Researcher: The binder covers an exposed strand and the neighbouring helices and loops of a UspA domain-containing protein from Haloarculaceae.

The target sequence is: MLSRLVHSYMTILVAVANDAVSEEVLDTAVKLGEAFDAELYVVHLLDDHLADAEAKRVRDMLRDRLADETVVATVALEHVGRSNAREGTRIGQELLEVAADVDITHIVMGHEPKGLRGRLASGDAAFSVVDAASVPVTIVPNTGA

The starting minibinder is: PSEEELDRIKKEDIIFKASFGGGAIVFYPKEQLERIKEKYEKAGYAAVLAVPLLKGKILVVFLPKEKAEELNQ

In silico complex, binder last:
Amino acid sequence: MLSRLVHSYMTILVAVANDAVSEEVLDTAVKLGEAFDAELYVVHLLDDHLADAEAKRVRDMLRDRLADETVVATVALEHVGRSNAREGTRIGQELLEVAADVDITHIVMGHEPKGLRGRLASGDAAFSVVDAASVPVTIVPNTGA
Amino acid sequence: PSEEELDRIKKEDIIFKASFGGGAIVFYPKEQLERIKEKYEKAGYAAVLAVPLLKGKILVVFLPKEKAEELNQ
């Protein structure tokens, strides 16, 4: 049992959306970090016009949220490109780039259902990542309570 | 419809349905099936659906164990 834990070091990329922090995504990521003996690399993606002060406030809120958890978590801000292309596709590409740069072995991200029609528009990032990723990808549906 | 289109539609349908269960949907290479499943079980989940996908991948739906037990009643 203990030898298994020594061989299981890994880093999990956790993508947190700008407009809302999903507790389901964070709770799942923490549970997985414990189970995989992994650290979390939590990324808040900055969309095209988020002010620096707001970005720092969200980063600090995430750090506070994770401070008491048993897993080690790093919180970073990453910019998404300034294209008018579909936002979800650009978000997915940025996550894949971060995953390659930080040697990520597992991706955890949310997916917010908006009914049949709206689901596809809001979920493009998840599908972009799932289609292209070479590592396991966990999609956590946001129940939206 | 092409195989790729059917694969995409299958993924979308499963994600939509799983959104009502409060679980996690995991996409990974099928040769890692037992390793990933073991880790999710350690995290308090149970696999309730496994669907093979194109290019040797698999989609697995995990629910918290208590919810998975409710579905099996």

How do they fit together?

Modeller: All structures and binding outcomes here are computed predictions, not laboratory measurements. The binder's first strand pairs with the backbone of target Val137 and Ile139. Its first helix lies over target Phe127 and Asp131, and its second over target Leu32 and Phe36. Residues belong to the binder unless I call them the target's, and each mutant is compared with the parent sequence, the best design so far.

Researcher: How do leucine in place of Lys11, glutamate in place of Phe16 and alanine in place of Tyr40 change binding?

Modeller: They sharply erode predicted binding. In the parent sequence, Lys11 forms a salt bridge with target Asp131, Phe16 touches target Leu116, and Tyr40 hydrogen-bonds to target Thr138. The mutant cannot be placed reliably, so its contacts are unknown.

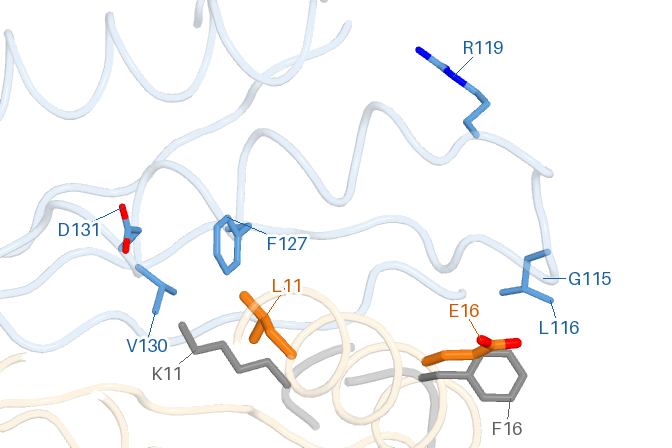
Leucine in place of Lys11 and glutamate in place of Phe16 near target Leu116 and Asp131, with old side chains gray, new ones orange and target residues blue. Each close-up shows one of several predicted models, with close polar atoms joined by dashes; the text follows the consensus of the predictions, so the two can differ.

Researcher: Is a mutant with valine in place of Ile15, isoleucine in place of Val26 and threonine in place of Tyr40 a gain for binding?

Modeller: Yes, it gains predicted binding and becomes the parent sequence. Position 15 still meets target His111 and Phe127, and position 26 target Thr138. The shorter Thr40 gives up tyrosine's hydrogen bond, but Gln32 now reaches target Pro136 and Tyr45 target Lys31, which may compensate.

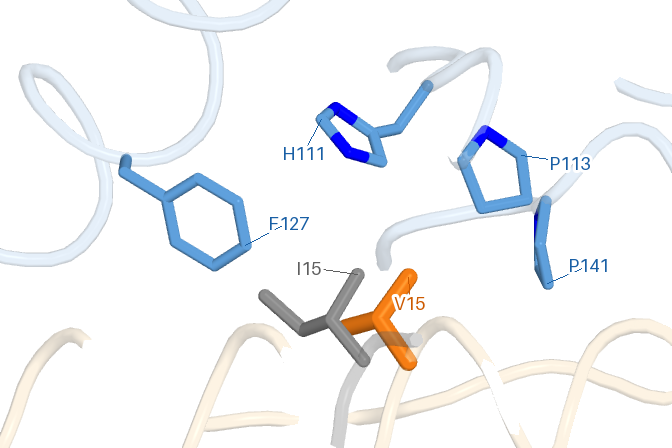
Valine in place of Ile15, beside target His111 and Phe127.

Researcher: Are valine in place of Ile25, valine in place of Ile36 and leucine in place of Lys57 likely to strengthen binding?

Modeller: No, they are predicted to weaken it greatly, leaving no dependable placement. Leucine cannot reproduce the hydrogen bonds from Lys57 to the backbone of target Val130, Asp131 and Ala133. Shortening Ile36 may also loosen its fit against target Phe36 and Pro136.

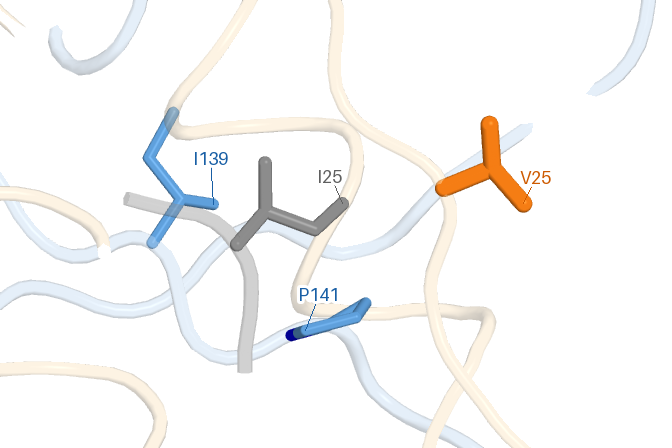
Valine in place of Ile25, laid onto the earlier pose near target Ile139 and Pro141.

Researcher: What happens with asparagine in place of Tyr28, isoleucine in place of Gln32 and arginine in place of Lys42?

Modeller: Modelled binding falls steeply. Ile32 keeps contact with target Pro136, and Arg42 hydrogen-bonds to the backbone of target Ala35. Asn28, however, only grazes that proline, so losing the tyrosine ring's packing may be the cost.

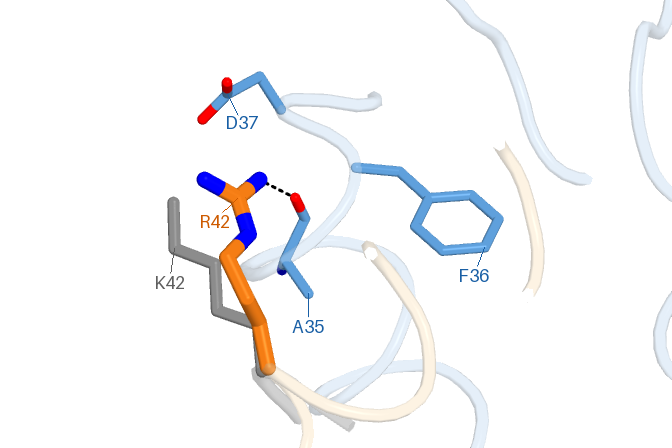
Arginine in place of Lys42, beside target Ala35 and Phe36.

Researcher: Should valine in place of Ile26, leucine in place of Phe27 and valine in place of Arg35 count as a gain?

Modeller: No, the mutant loses predicted binding. Val26 still meets target Thr138, and Arg35 has little contact to lose. Leu27 keeps the backbone pairing but lacks phenylalanine's reach to target Ile139, perhaps leaving that hydrophobic patch underfilled.

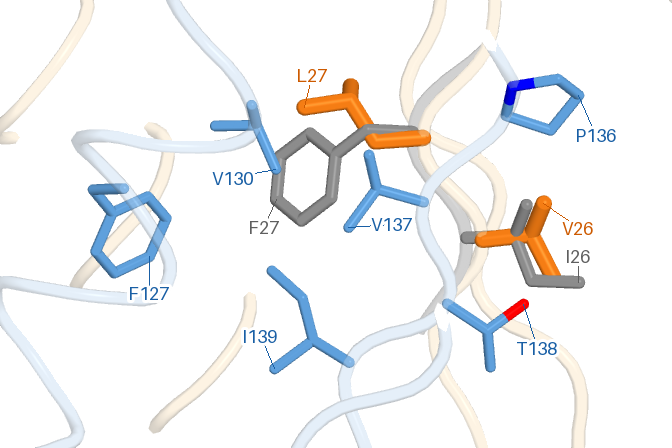
Leucine in place of Phe27 and valine in place of Ile26, near target Val130, Thr138 and Ile139.

Researcher: Is binding likely to strengthen with glutamate in place of Phe16, phenylalanine in place of Gly23 and isoleucine in place of Gln32?

Modeller: Yes, that is the prediction, and all three carry forward. Where glycine offers almost nothing, Phe23 lies against target Thr28, Leu32, Thr138 and Val140. Glu16 and Glu12 both gain salt bridges to target Arg119, while Ile32 only brushes target Pro136. The binder shifts, and Ile25 loses its backbone bond to target Ile139. The added packing and charge pairing plausibly outweigh that loss.

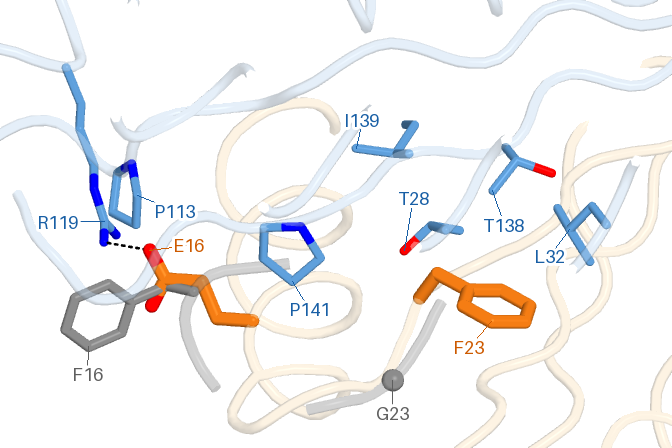
Phenylalanine in place of Gly23 and glutamate in place of Phe16 near target Leu32, Arg119 and Thr138, with the old binder laid onto the new pose.

Researcher: How does binding respond to tyrosine in place of Glu12, leucine in place of Ile32 and histidine in place of Tyr45?

Modeller: Predicted binding drops heavily, and the binder's position becomes uncertain. Tyrosine cannot replace Glu12's salt bridge to target Arg119, and Tyr45's contact with target Lys31 may suffer too.

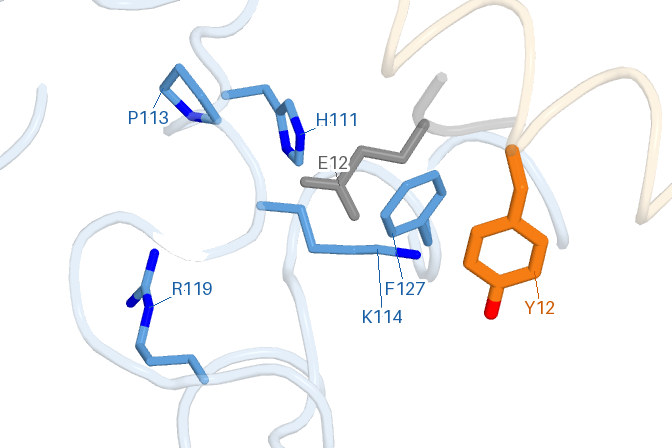
Tyrosine in place of Glu12, with target His111, Arg119 and Phe127.

Researcher: Do isoleucine in place of Val15, arginine in place of Phe23 and tyrosine in place of Thr40 make a gain-of-binding mutant?

Modeller: No, the computed loss is large. Arg23 abandons the patch that phenylalanine covers, and the binder shifts. Tyr40 hydrogen-bonds to target His106 and Thr138, but Lys11 and Glu12 lose packing. A charged side chain probably suits that largely nonpolar patch poorly.

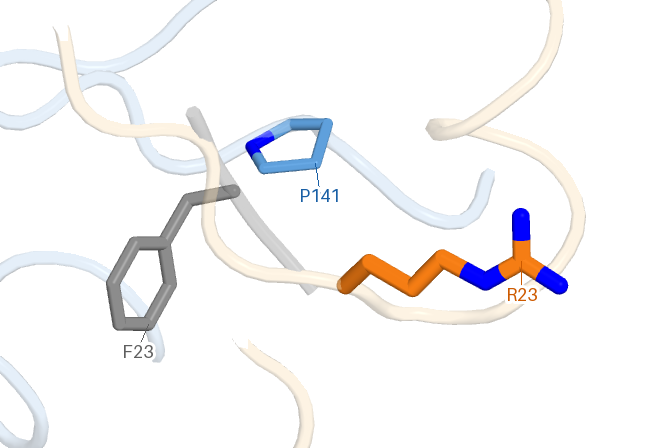
Arginine in place of Phe23 near target Pro141, with the old binder laid onto the new pose.

Researcher: Are phenylalanine in place of Ile25 and valine in place of Ile36 likely to help?

Modeller: No, they are expected to weaken binding. Position 25 trades target Thr138 for target His106 and Pro136, while the smaller Val36 loses that proline and scarcely reaches target Phe36. Farther away, Glu12 loses its salt bridge.

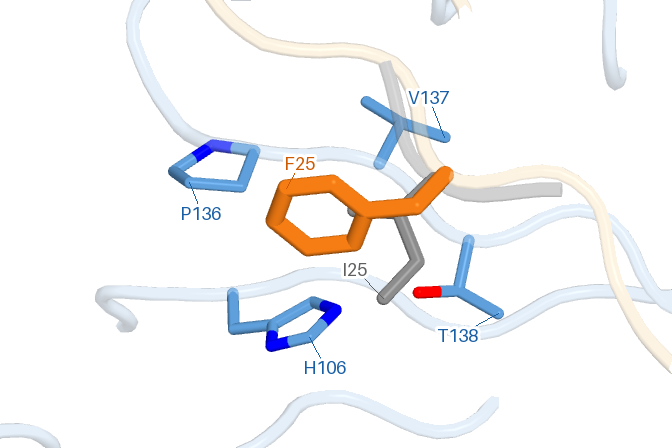
Phenylalanine in place of Ile25, near target His106, Pro136 and Thr138.

Researcher: What do threonine in place of Ile25, arginine in place of Tyr28 and serine in place of Lys57 do?

Modeller: They boost predicted binding, giving a new parent sequence. Threonine is branched like isoleucine and keeps the contact with target Thr138 while adding a hydrogen bond. Ser57 loses lysine's bonds to the target backbone, but Arg28 reaches the backbone of target Val130 and Ala133, possibly taking over that role.

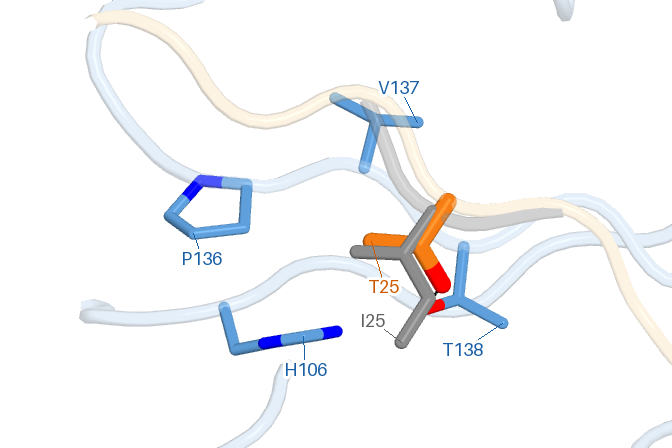
Threonine in place of Ile25, beside target Thr138.

Researcher: Should leucine in place of Lys11, glycine in place of Ser19 and isoleucine in place of Lys39 be considered a gain?

Modeller: No, modelled binding declines. Contacts at positions 19 and 39 stay similar. Leu11 still touches target Phe127 but cannot pair with target Asp131, and Glu12 and Val15 slip off that phenylalanine. This suggests a less well seated first helix.

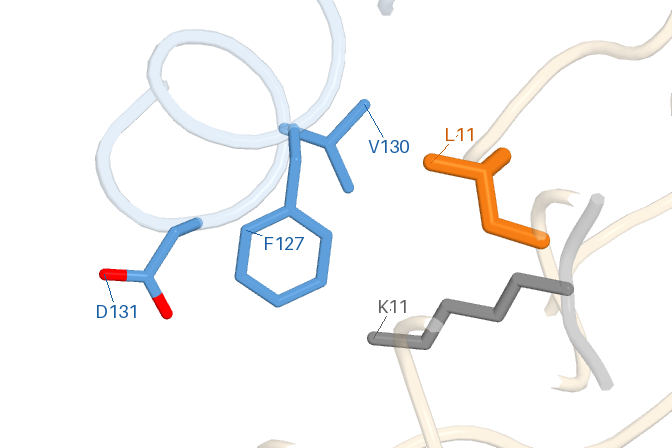
Leucine in place of Lys11, beside target Phe127 and Asp131.

Researcher: Are lysine in place of Ser57 and alanine in place of Leu59 likely to strengthen binding?

Modeller: Yes, predicted binding improves, and both join the parent sequence. Unlike serine, Lys57 reaches the backbone of target Val130, Asp131 and Ala133, at a helix end where carbonyls typically welcome a positive charge. Arg8 also gains a salt bridge to target Asp124. Position 59 has no consistent contact before or after, though it could act indirectly.

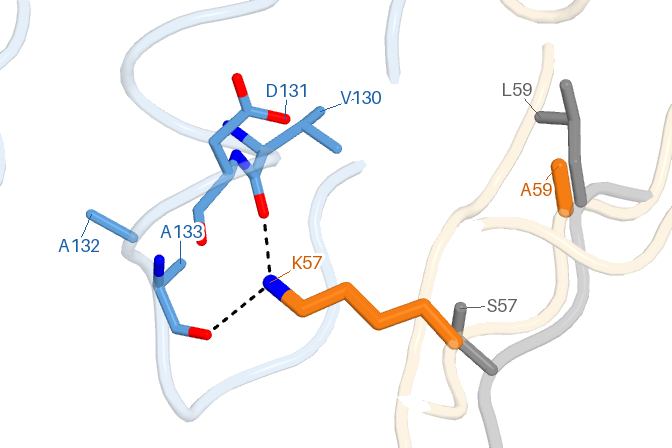
Lysine in place of Ser57 and alanine in place of Leu59, with target Val130, Asp131 and Ala133.

Researcher: How do leucine in place of Lys55 and arginine in place of Lys57 change binding?

Modeller: They leave predicted binding about as it is, and neither is kept. Lys55 has little contact to lose. Arg57 gives up the bond to target Ala133 but adds a salt bridge to target Asp131, apparently an even trade.

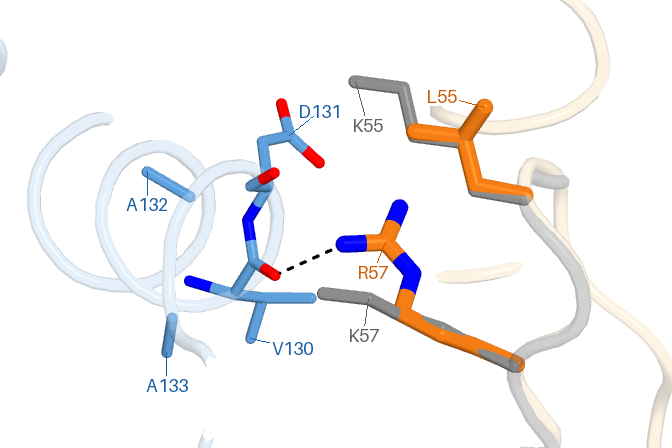
Arginine in place of Lys57 and leucine in place of Lys55, near target Asp131 and Ala133.

Researcher: Do lysine in place of Arg8 and lysine in place of Ala18 amount to a gain?

Modeller: No, they lose computed binding. Lys18 adds contact with target Ile139, but Lys8 holds neither arginine's salt bridge to target Asp124 nor its packing against target Phe127. Keeping the charge alone seems insufficient there.

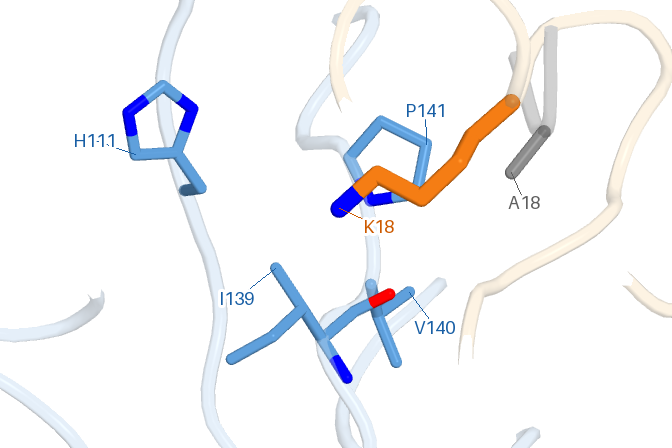
Lysine in place of Ala18, beside target Ile139 and Pro141.

Researcher: Is stronger binding likely with tryptophan in place of Glu12, tyrosine in place of Ala18 and histidine in place of Ser19?

Modeller: No, the prediction is weaker binding. Trp12 adds contact with target His111, and His19 with target Thr143, but Tyr18 leaves target Pro141. Salt bridges to target Arg117 and Asp124 disappear, and the extra bulk apparently cannot replace them.

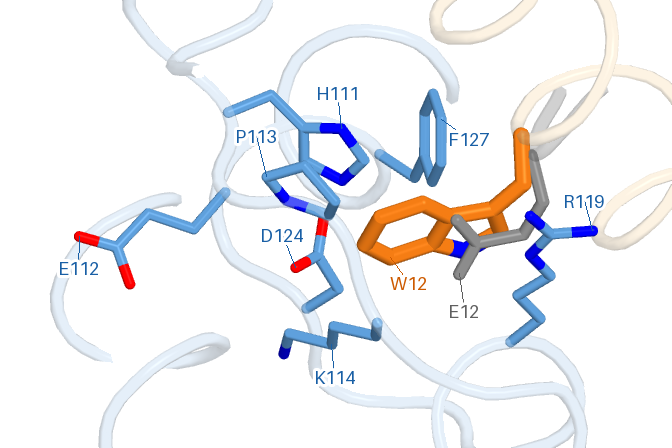
Tryptophan in place of Glu12, near target His111 and Phe127.

Researcher: What is the effect of tyrosine in place of Phe23 and alanine in place of Ile36?

Modeller: They erode predicted binding. Tyr23 covers the same residues as phenylalanine, while position 36 exchanges target Pro136 for target Phe36. Either burying a hydroxyl or shrinking the isoleucine could be responsible.

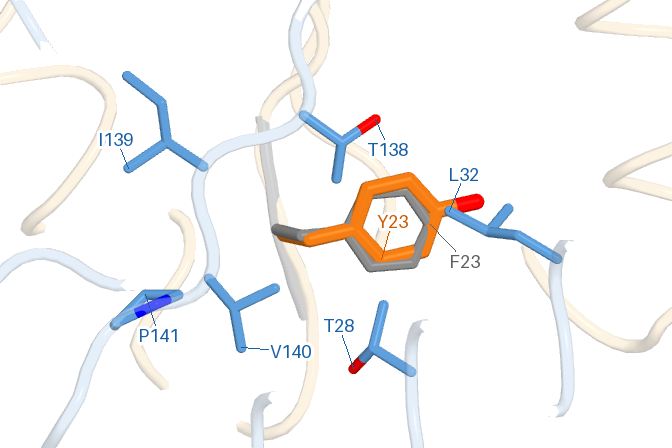
Tyrosine in place of Phe23, among target Thr28, Leu32, Thr138 and Val140.

Researcher: Should leucine in place of Glu12, glutamate in place of Ala24 and leucine in place of Ile26 count as a gain?

Modeller: No, predicted binding is far weaker, with no trustworthy arrangement. In the parent sequence, Ala24 and Ile26 pair with the backbone of target Ile139 and Val137. A new charge and altered branching might disturb that pairing, and Leu12 cannot form the salt bridge to target Arg117.

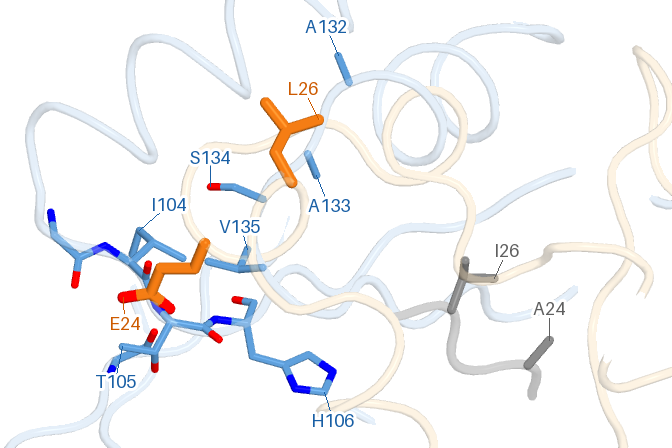
Leucine in place of Ile26 and glutamate in place of Ala24, laid onto the earlier pose, with target His106, Ala133 and Val135.

Researcher: Are valine in place of Phe23, methionine in place of Ala24 and arginine in place of Lys55 likely to strengthen binding?

Modeller: No, they are predicted to be roughly neutral, so the parent sequence stays. Val23 retains only target Thr138, Met24 preserves the backbone bond to target Ile139, and Arg55 makes no lasting contact. The contacts do not explain why losing the ring is tolerated.

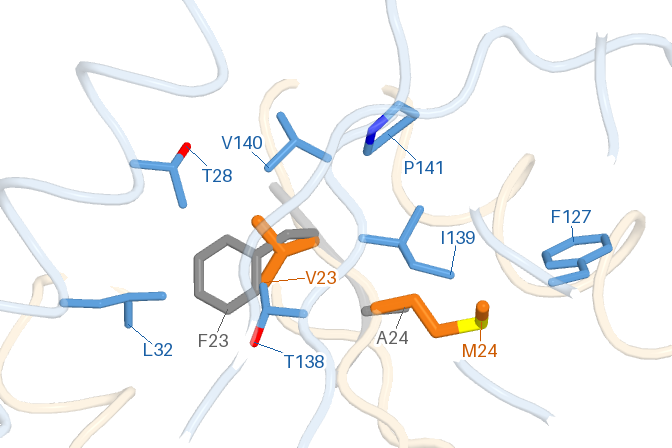
Valine in place of Phe23 and methionine in place of Ala24, near target Leu32, Thr138 and Ile139.

Researcher: How do valine in place of Lys11, tryptophan in place of Ala43 and leucine in place of Lys55 affect binding?

Modeller: They reduce modelled binding. Trp43 extends from target Lys31 onto target Leu32 and Ala35, but Tyr45 loses that lysine. Position 55 stays marginal. Val11 forfeits the salt bridge to target Asp131, which may contribute.

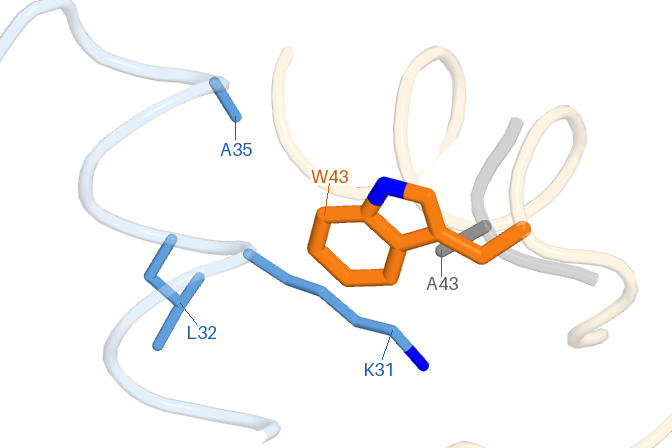
Tryptophan in place of Ala43 near target Lys31, Leu32 and Ala35, with the old binder laid onto the new pose.

Researcher: Which design comes out best?

Modeller: The one that differs from the start by Val15, Glu16, Phe23, Thr25, Ile26, Arg28, Ile32, Thr40 and Ala59, with Lys57 restored. Its predicted binding is far better, and its interface is confidently modelled.

Its sequence is: PSEEELDRIKKEDIVEKASFGGFATIFRPKEILERIKEKTEKAGYAAVLAVPLLKGKIAVVFLPKEKAEELNQ

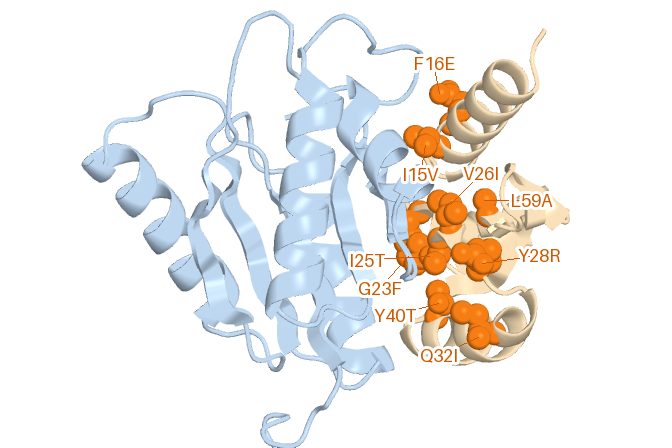
The final complex, with the target pale blue, the binder pale orange and side chains that differ from the start as orange spheres.

Researcher: What does this target want from a binder?

Modeller: The changes come in groups, so individual roles are inferred. The predictions favor a strand that pairs with target Ile139 and Val137 through Ala24 and Ile26, with Thr25 hydrogen-bonding to target Thr138. Position 23 suits a nonpolar side chain: phenylalanine covers the patch around target Leu32, though valine is tolerated in one combination.

Along the first helix, they favor a compact hydrophobic Val15 near target Phe127, with complementary charges nearby: Arg8 for target Asp124, Lys11 for target Asp131 and Glu12 for target Arg117. They also favor isoleucine at position 36 against target Pro136, and lysine or arginine at position 57 reaching the backbone around target Val130.

They disfavor shrinking Ile36, putting arginine at position 23 or glutamate at position 24, and trading the first helix's salt bridges for hydrophobic side chains.